Target, a YCII-related domain-containing protein from unclassified Austwickia: MPFYAVQYTYTDDAQALEAGRPAHRDYIRSFVEPGLLRASGPYPGADPDSALLIFKADSEKIVQDIIENDPFTRDHLIARHSIHEWRPLIGVFADELDD

Starting design, a 94-residue minibinder: SEEEEEEVEEVKKEIKKLIDELREVLKQKGPDQEKVKELFEEIFELIKKEIEKLEKEGRKDEALSVAIIGRGFITLLKQFGLKELAEEVENFLQ

Here is the predicted structure of the unmutated complex.
Amino acid sequence: MPFYAVQYTYTDDAQALEAGRPAHRDYIRSFVEPGLLRASGPYPGADPDSALLIFKADSEKIVQDIIENDPFTRDHLIARHSIHEWRPLIGVFADELDD
Amino acid sequence: SEEEEEEVEEVKKEIKKLIDELREVLKQKGPDQEKVKELFEEIFELIKKEIEKLEKEGRKDEALSVAIIGRGFITLLKQFGLKELAEEVENFLQ
Repeated sequence: MPFYAVQYTYTDDAQALEAGRPAHRDYIRSFVEPGLLRASGPYPGADPDSALLIFKADSEKIVQDIIENDPFTRDHLIARHSIHEWRPLIGVFADELDD
Repeated sequence: SEEEEEEVEEVKKEIKKLIDELREVLKQKGPDQEKVKELFEEIFELIKKEIEKLEKEGRKDEALSVAIIGRGFITLLKQFGLKELAEEVENFLQ
């Protein structure tokens, strides 16, 4: 089961982002228990505001589906995103790689 | 197959459209409760039916794809204070 690194770059609508953040966090948190979300958090001080999400999923399609149904995506608060397959060769996730 | 993938995508599109309709109803002050119930039941029935079909056919990744839409639906319901309805969907998905 591959890892995927996702980066969000948010729009500059700080008020809308603050209003929508609880729904977004609830949604994203729901993938922790199933083991699909491994980590998520903002880049402190980044300009524009942005975040990293680390997924473990059977395909990029599953990651794309998760992003598409994010409340932030529905509300047009994500200016852009990227998805890259990621191999944590060194660190605490290294034992989870299936080679 | 291409036909099977297209069929699932059409059902997912219909579910998302109905969720969008429900979202617009819920944004109204004093939303029409009968319309809310009708849309909720239609959405939830489509989610249940498609997931059950896909699981019976061994199409786990596609079933997960529909379940992800269901998780977005749970979040929408909670966002508008519909905690009992959100729990019904949550119990099915878990």

The site was a largely helical face of the target, with a nonpolar patch around Tyr27, Phe31, Ile62 and Ile66 and charged groups such as Lys61, Asp65, Glu68, Arg74 and Asp75. The binder laid helix 3 across the patch, while helix 1 supplied salt bridges. All structures and effects on binding were computed, and none was measured.

## Round 1: K16R/E42K

Engineered into the starting design, K16R/E42K was predicted to preserve binding. On helix 1, Arg16 kept the lysine's salt bridge to target Glu68 and added packing, but approached the like-charged target Arg74, which gained binder Asp20 as a partner. Position 42, on helix 2, made no lasting contact either way. Neither mutation was kept.

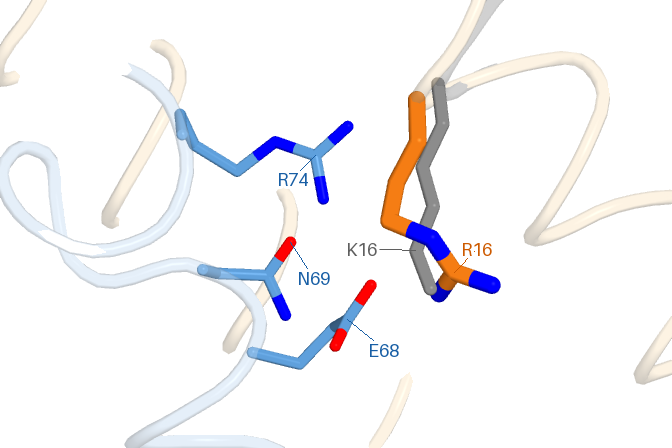
K16R near target Glu68, Asn69 and Arg74, with the old side chain gray, the new one orange and target residues blue. Here and below, any dashes link polar atoms that lie close in one sampled model; the text counts only contacts that most of the models share.

## Round 2: E9R/I69M

Introduced into the starting design, E9R/I69M produced a large predicted loss in binding and was dropped. Binder Glu9 (helix 1) had only grazed target Lys61, as had binder Ile69 (helix 3) target Asn69. Arginine may have been repelled by the lysine, but the variant could not be placed reliably, leaving the cause open.

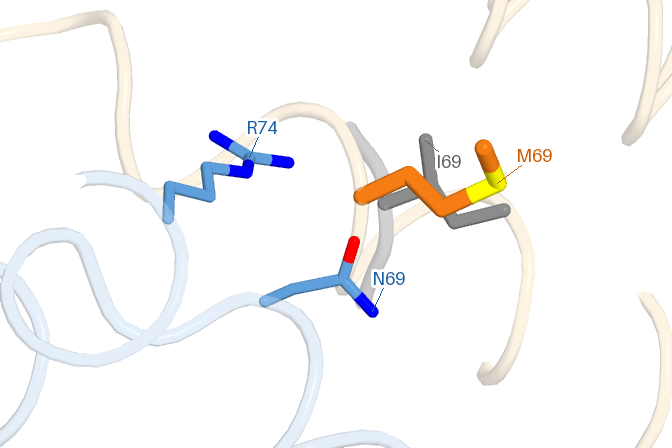
I69M beside target Asn69 and Arg74.

## Round 3: K16R/R71V

Owing to K16R/R71V, the modelled complex strengthened, and this became the working design. On helix 3, Val71 packed against target Tyr27 and Phe31 as arginine had, without bringing a charge to the rings. Binder Arg16 behaved as in round 1, where no gain appeared, so valine was the likelier contributor. Binder Asp20 and Lys27 gained salt bridges to target Arg74 and Asp75, respectively.

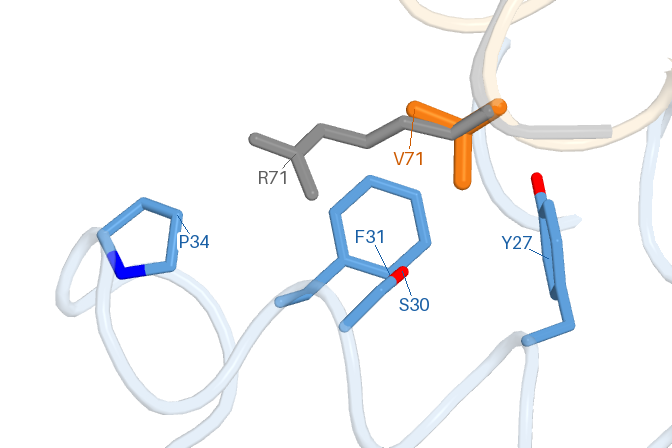
R71V with target Tyr27, Ser30, Phe31 and Pro34.

## Round 4: R16Y/I68T

Following R16Y/I68T, the binder was expected to bind far less tightly than the working design, and no dependable pose emerged. Tyrosine removed the charge that had paired with target Glu68. Threonine put a smaller, polar group where binder Ile68 had nestled against target Phe31, Asp65 and Ile66. Either change could have been responsible.

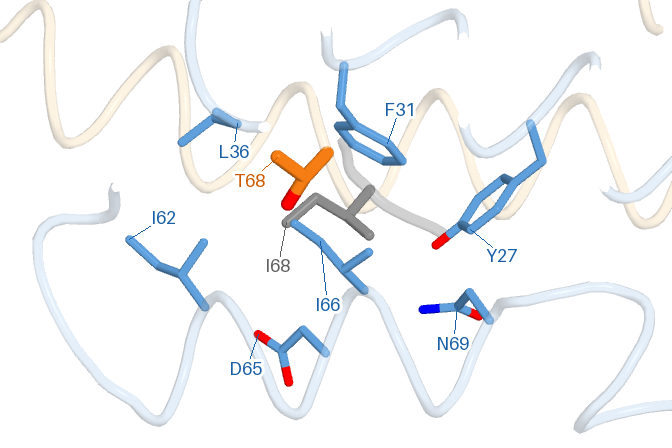
I68T among target Tyr27, Phe31, Ile62, Asp65, Ile66 and Asn69.

## Round 5: R16M/S65Y

Engineered into the working design, R16M/S65Y sharply loosened predicted binding. Binder Met16 still leaned on target Glu68 but could not form a salt bridge. On helix 3, Tyr65 traded the serine's hydrogen bond to target Asp65 for packing on target Lys61 and Ile62. Nonpolar contact apparently did not make up for the lost polar pairings.

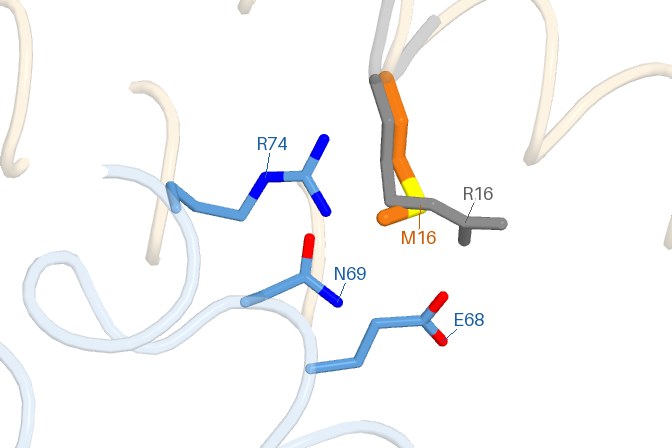
R16M near target Glu68, Asn69 and Arg74.

## Round 6: E9F/D20E

Introduced into the working design, E9F/D20E produced a steep fall in computed binding. On helix 1 of that design, Glu9 had formed a salt bridge with target Lys61, and Asp20 with target Arg74. Neither replacement held a steady contact, even though Glu20 retained the negative charge.

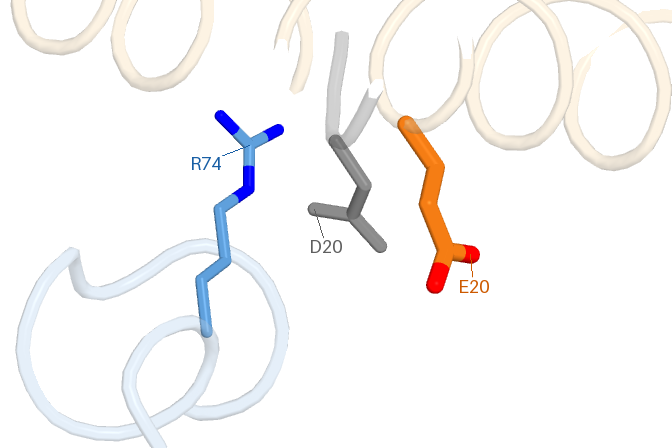
D20E and target Arg74.

## Round 7: E9R/D20M

Owing to E9R/D20M, the predicted complex weakened greatly. Binder Arg9 lost touch with target Lys61, and binder Met20 lay against target Arg74 without the former charge pairing. The salt bridge from binder Lys12 to target Asp65 also disappeared, suggesting a wider disturbance along helix 1.

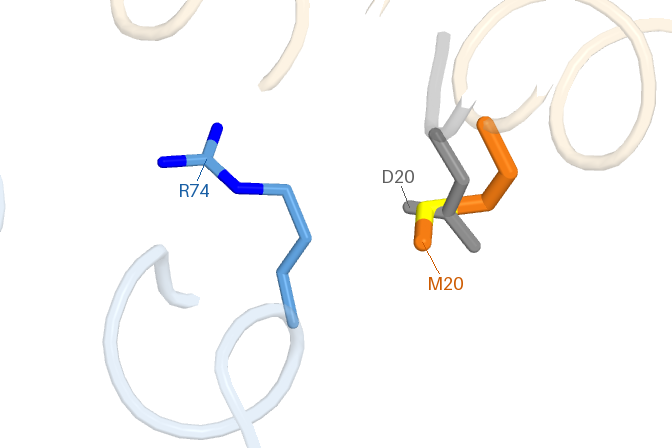
D20M next to target Arg74.

## Round 8: R16L/K27E

Following R16L/K27E, the binder was predicted to hold the target less tightly. Binder Leu16 gave up target Glu68 and merely brushed target Asn69, while binder Glu27 lost the lysine's salt bridge to target Asp75. Both mutations took positive charge away from acidic partners, a plausible reason for the decline.

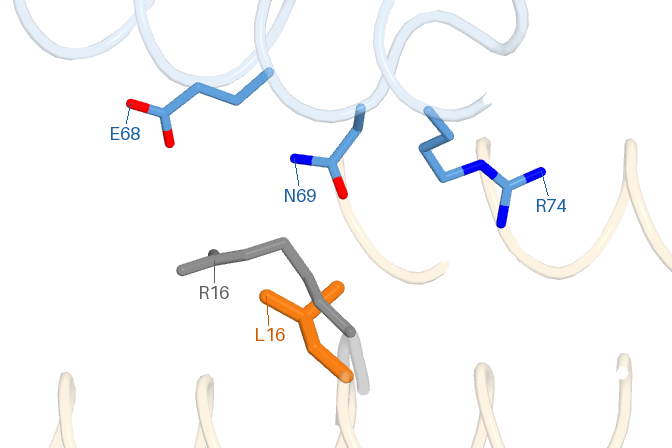
R16L with target Glu68, Asn69 and Arg74.

## Round 9: D20W/G72K

Engineered into the working design, D20W/G72K severely loosened modelled binding, leaving the binder's position uncertain. Tryptophan removed the acid facing target Arg74. On helix 3, Gly72 had lightly touched target Tyr27 and Asn69, and a long, charged lysine may not have fitted there.

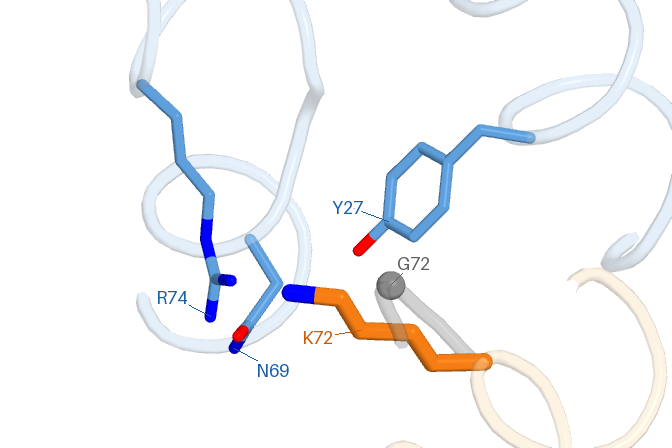
G72K near target Tyr27, Asn69 and Arg74.

## Round 10: E42K/L46I

Introduced into the working design, E42K/L46I produced essentially no net change in predicted binding and was not retained. Both positions lay on helix 2 and had no persistent contact with the target before or after, which probably explained why even a charge reversal mattered little.

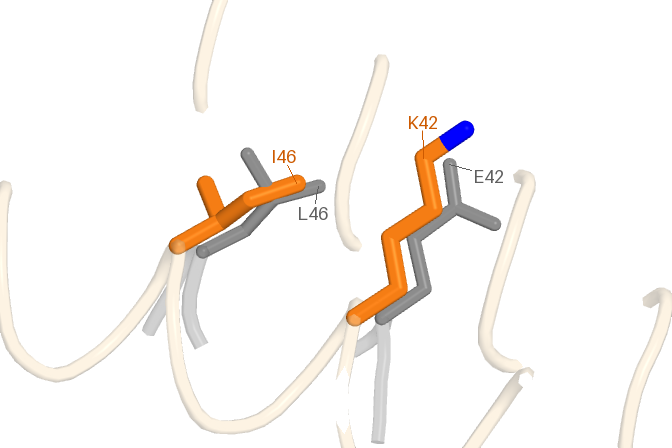
E42K/L46I, with no target residue close enough to be drawn.

## Round 11: R23Q/G72A

Owing to R23Q/G72A, contacts shifted, but the modelled complex stayed about as strong as before. On helix 1, Arg23 had paired with target Asp75 while resting against the like-charged target Arg74, whereas neutral Gln23 hydrogen-bonded to both. Binder Ala72 packed on target Tyr27 and Asn69. Lost contacts, including the bridge from binder Asp20 to target Arg74, may have offset these gains. The working design was unchanged.

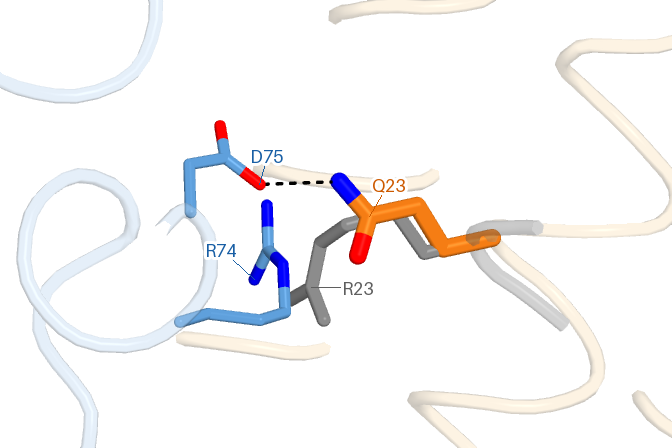
R23Q beside target Arg74 and Asp75.

## Round 12: E9Q/V71G

Following E9Q/V71G, the binder was expected to bind much more weakly, and its placement was unreliable. Glutamine removed the charge facing target Lys61. Glycine removed the side chain that had met target Tyr27 and Phe31, and might also have destabilized helix 3. The two effects could not be separated.

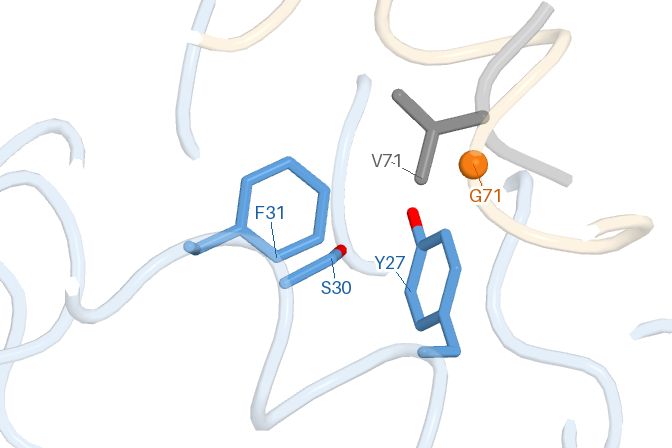
V71G with target Tyr27, Ser30 and Phe31.

## Round 13: R23Y/I69V

Engineered into the working design, R23Y/I69V tightened predicted binding and was carried forward. Binder Tyr23 packed against target Arg74 and Asp75 and hydrogen-bonded to the latter, offering a broad ring without arginine's repulsion. Binder Val69, like isoleucine, only skimmed target Asn69, so the contacts pointed toward the tyrosine without isolating it. Target Arg74 gained a hydrogen bond from binder Gln79 and lost its bridge to binder Asp20, which thus appeared dispensable.

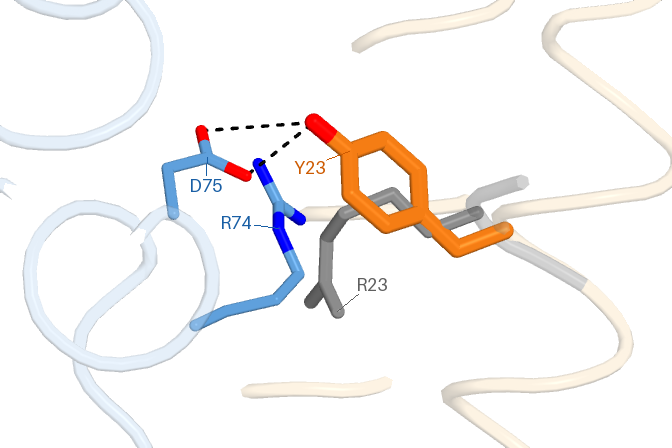
R23Y at target Arg74 and Asp75.

## Round 14: E5R/V71I

Introduced into the new working design, E5R/V71I left computed binding about level and was not adopted. Position 5, on helix 1, stayed out of steady contact with the target. Binder Ile71 met target Tyr27 and Phe31 just as valine had, suggesting room for a slightly larger β-branched side chain.

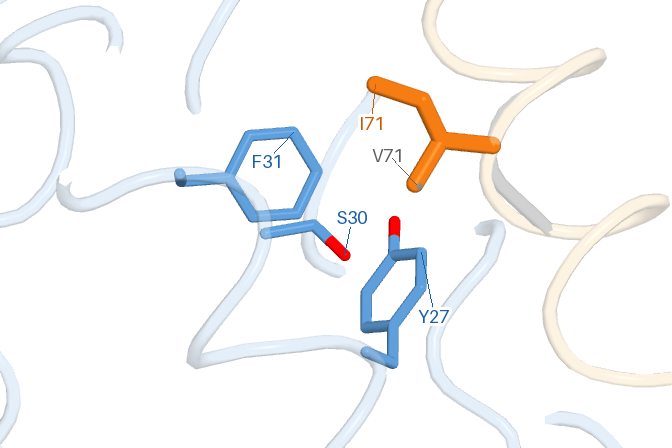
V71I near target Tyr27, Ser30 and Phe31.

## Round 15: R16Q/Y23R

Owing to R16Q/Y23R, the predicted complex weakened. Binder Gln16 swapped the salt bridge with target Glu68 for a hydrogen bond to target Asn69. Restored binder Arg23 lacked the tyrosine's packing and hydrogen bond and again sat near the like-charged target Arg74. That target residue regained binder Asp20 but lost binder Gln79. Either mutation could have contributed.

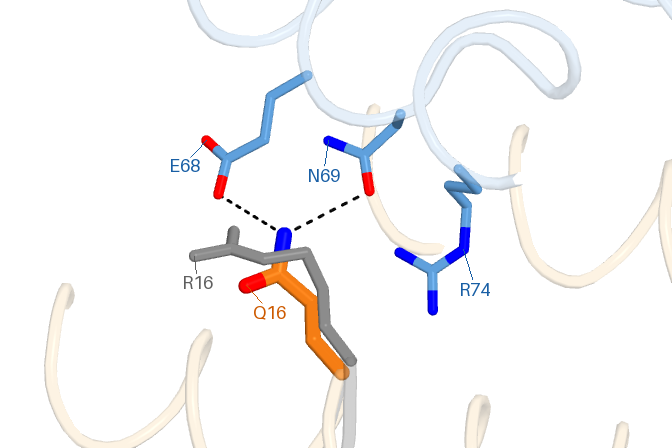
R16Q with target Glu68, Asn69 and Arg74.

## Round 16: V71L/T75N

Following V71L/T75N, the binder was predicted to bind far less tightly. Binder Leu71 kept target Phe31 but lost target Tyr27. On the same helix, Thr75 had packed on target Ala23 and Tyr27, whereas Asn75 hydrogen-bonded to target Asp26 and made a backbone hydrogen bond with target Ser30. Helix 3 seemed to have shifted, and binder Tyr23 also stopped packing on target Asp75.

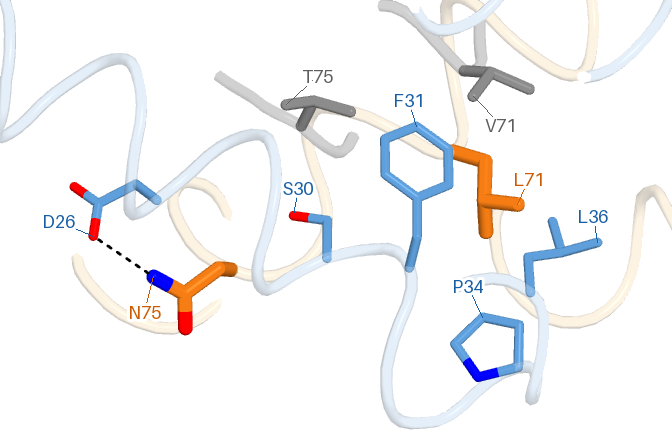
T75N/V71L near target Asp26, Ser30, Phe31, Pro34 and Leu36, with the old binder laid onto the new pose.

## Final design

The best design overall came from round 13 and carried K16R/R23Y/I69V/R71V. Its interface was modelled with confidence, and it was predicted to bind far better than the starting design.

Final sequence: SEEEEEEVEEVKKEIRKLIDELYEVLKQKGPDQEKVKELFEEIFELIKKEIEKLEKEGRKDEALSVAIVGVGFITLLKQFGLKELAEEVENFLQ

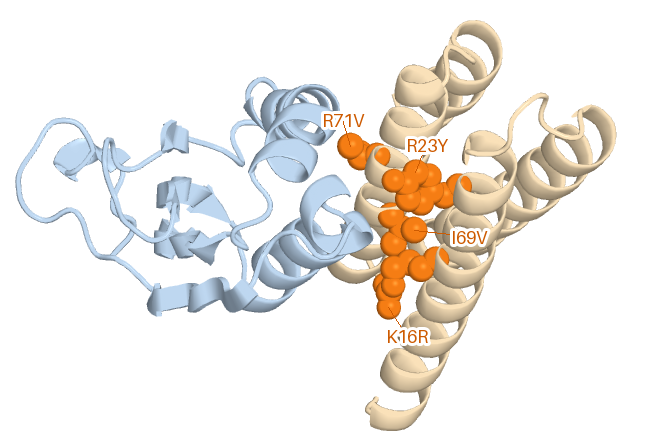
The whole final complex, with the target pale blue, the binder pale orange and side chains that differ from the start as orange spheres.

## What the target wanted

On helix 3, the predictions favored compact side chains against the nonpolar patch: valine or isoleucine at binder position 71 for target Tyr27 and Phe31, binder Ile68 for target Phe31 and Ile66, and binder Thr75 for target Ala23 and Tyr27. Binder Leu64 covered target Ile62, and binder Ser65 and Gln79 hydrogen-bonded to target Asp65 and Arg74, respectively. Glycine or alanine suited binder position 72.

On helix 1, they favored complementary charges: Glu9 for target Lys61, Lys12 for target Asp65, and arginine or lysine at 16 for target Glu68. Binder position 23, facing the oppositely charged target Arg74 and Asp75, fared best with tyrosine. The positions tried on helix 2 mattered little.

The predictions argued against removing the charge at binder positions 9 or 16, placing large residues at 65 or 72, using glycine or leucine at 71, and substituting Thr at 68 or Asn at 75. Because mutations came in pairs, each of these cautions remained an inference, with the most consistent support at positions 9 and 16.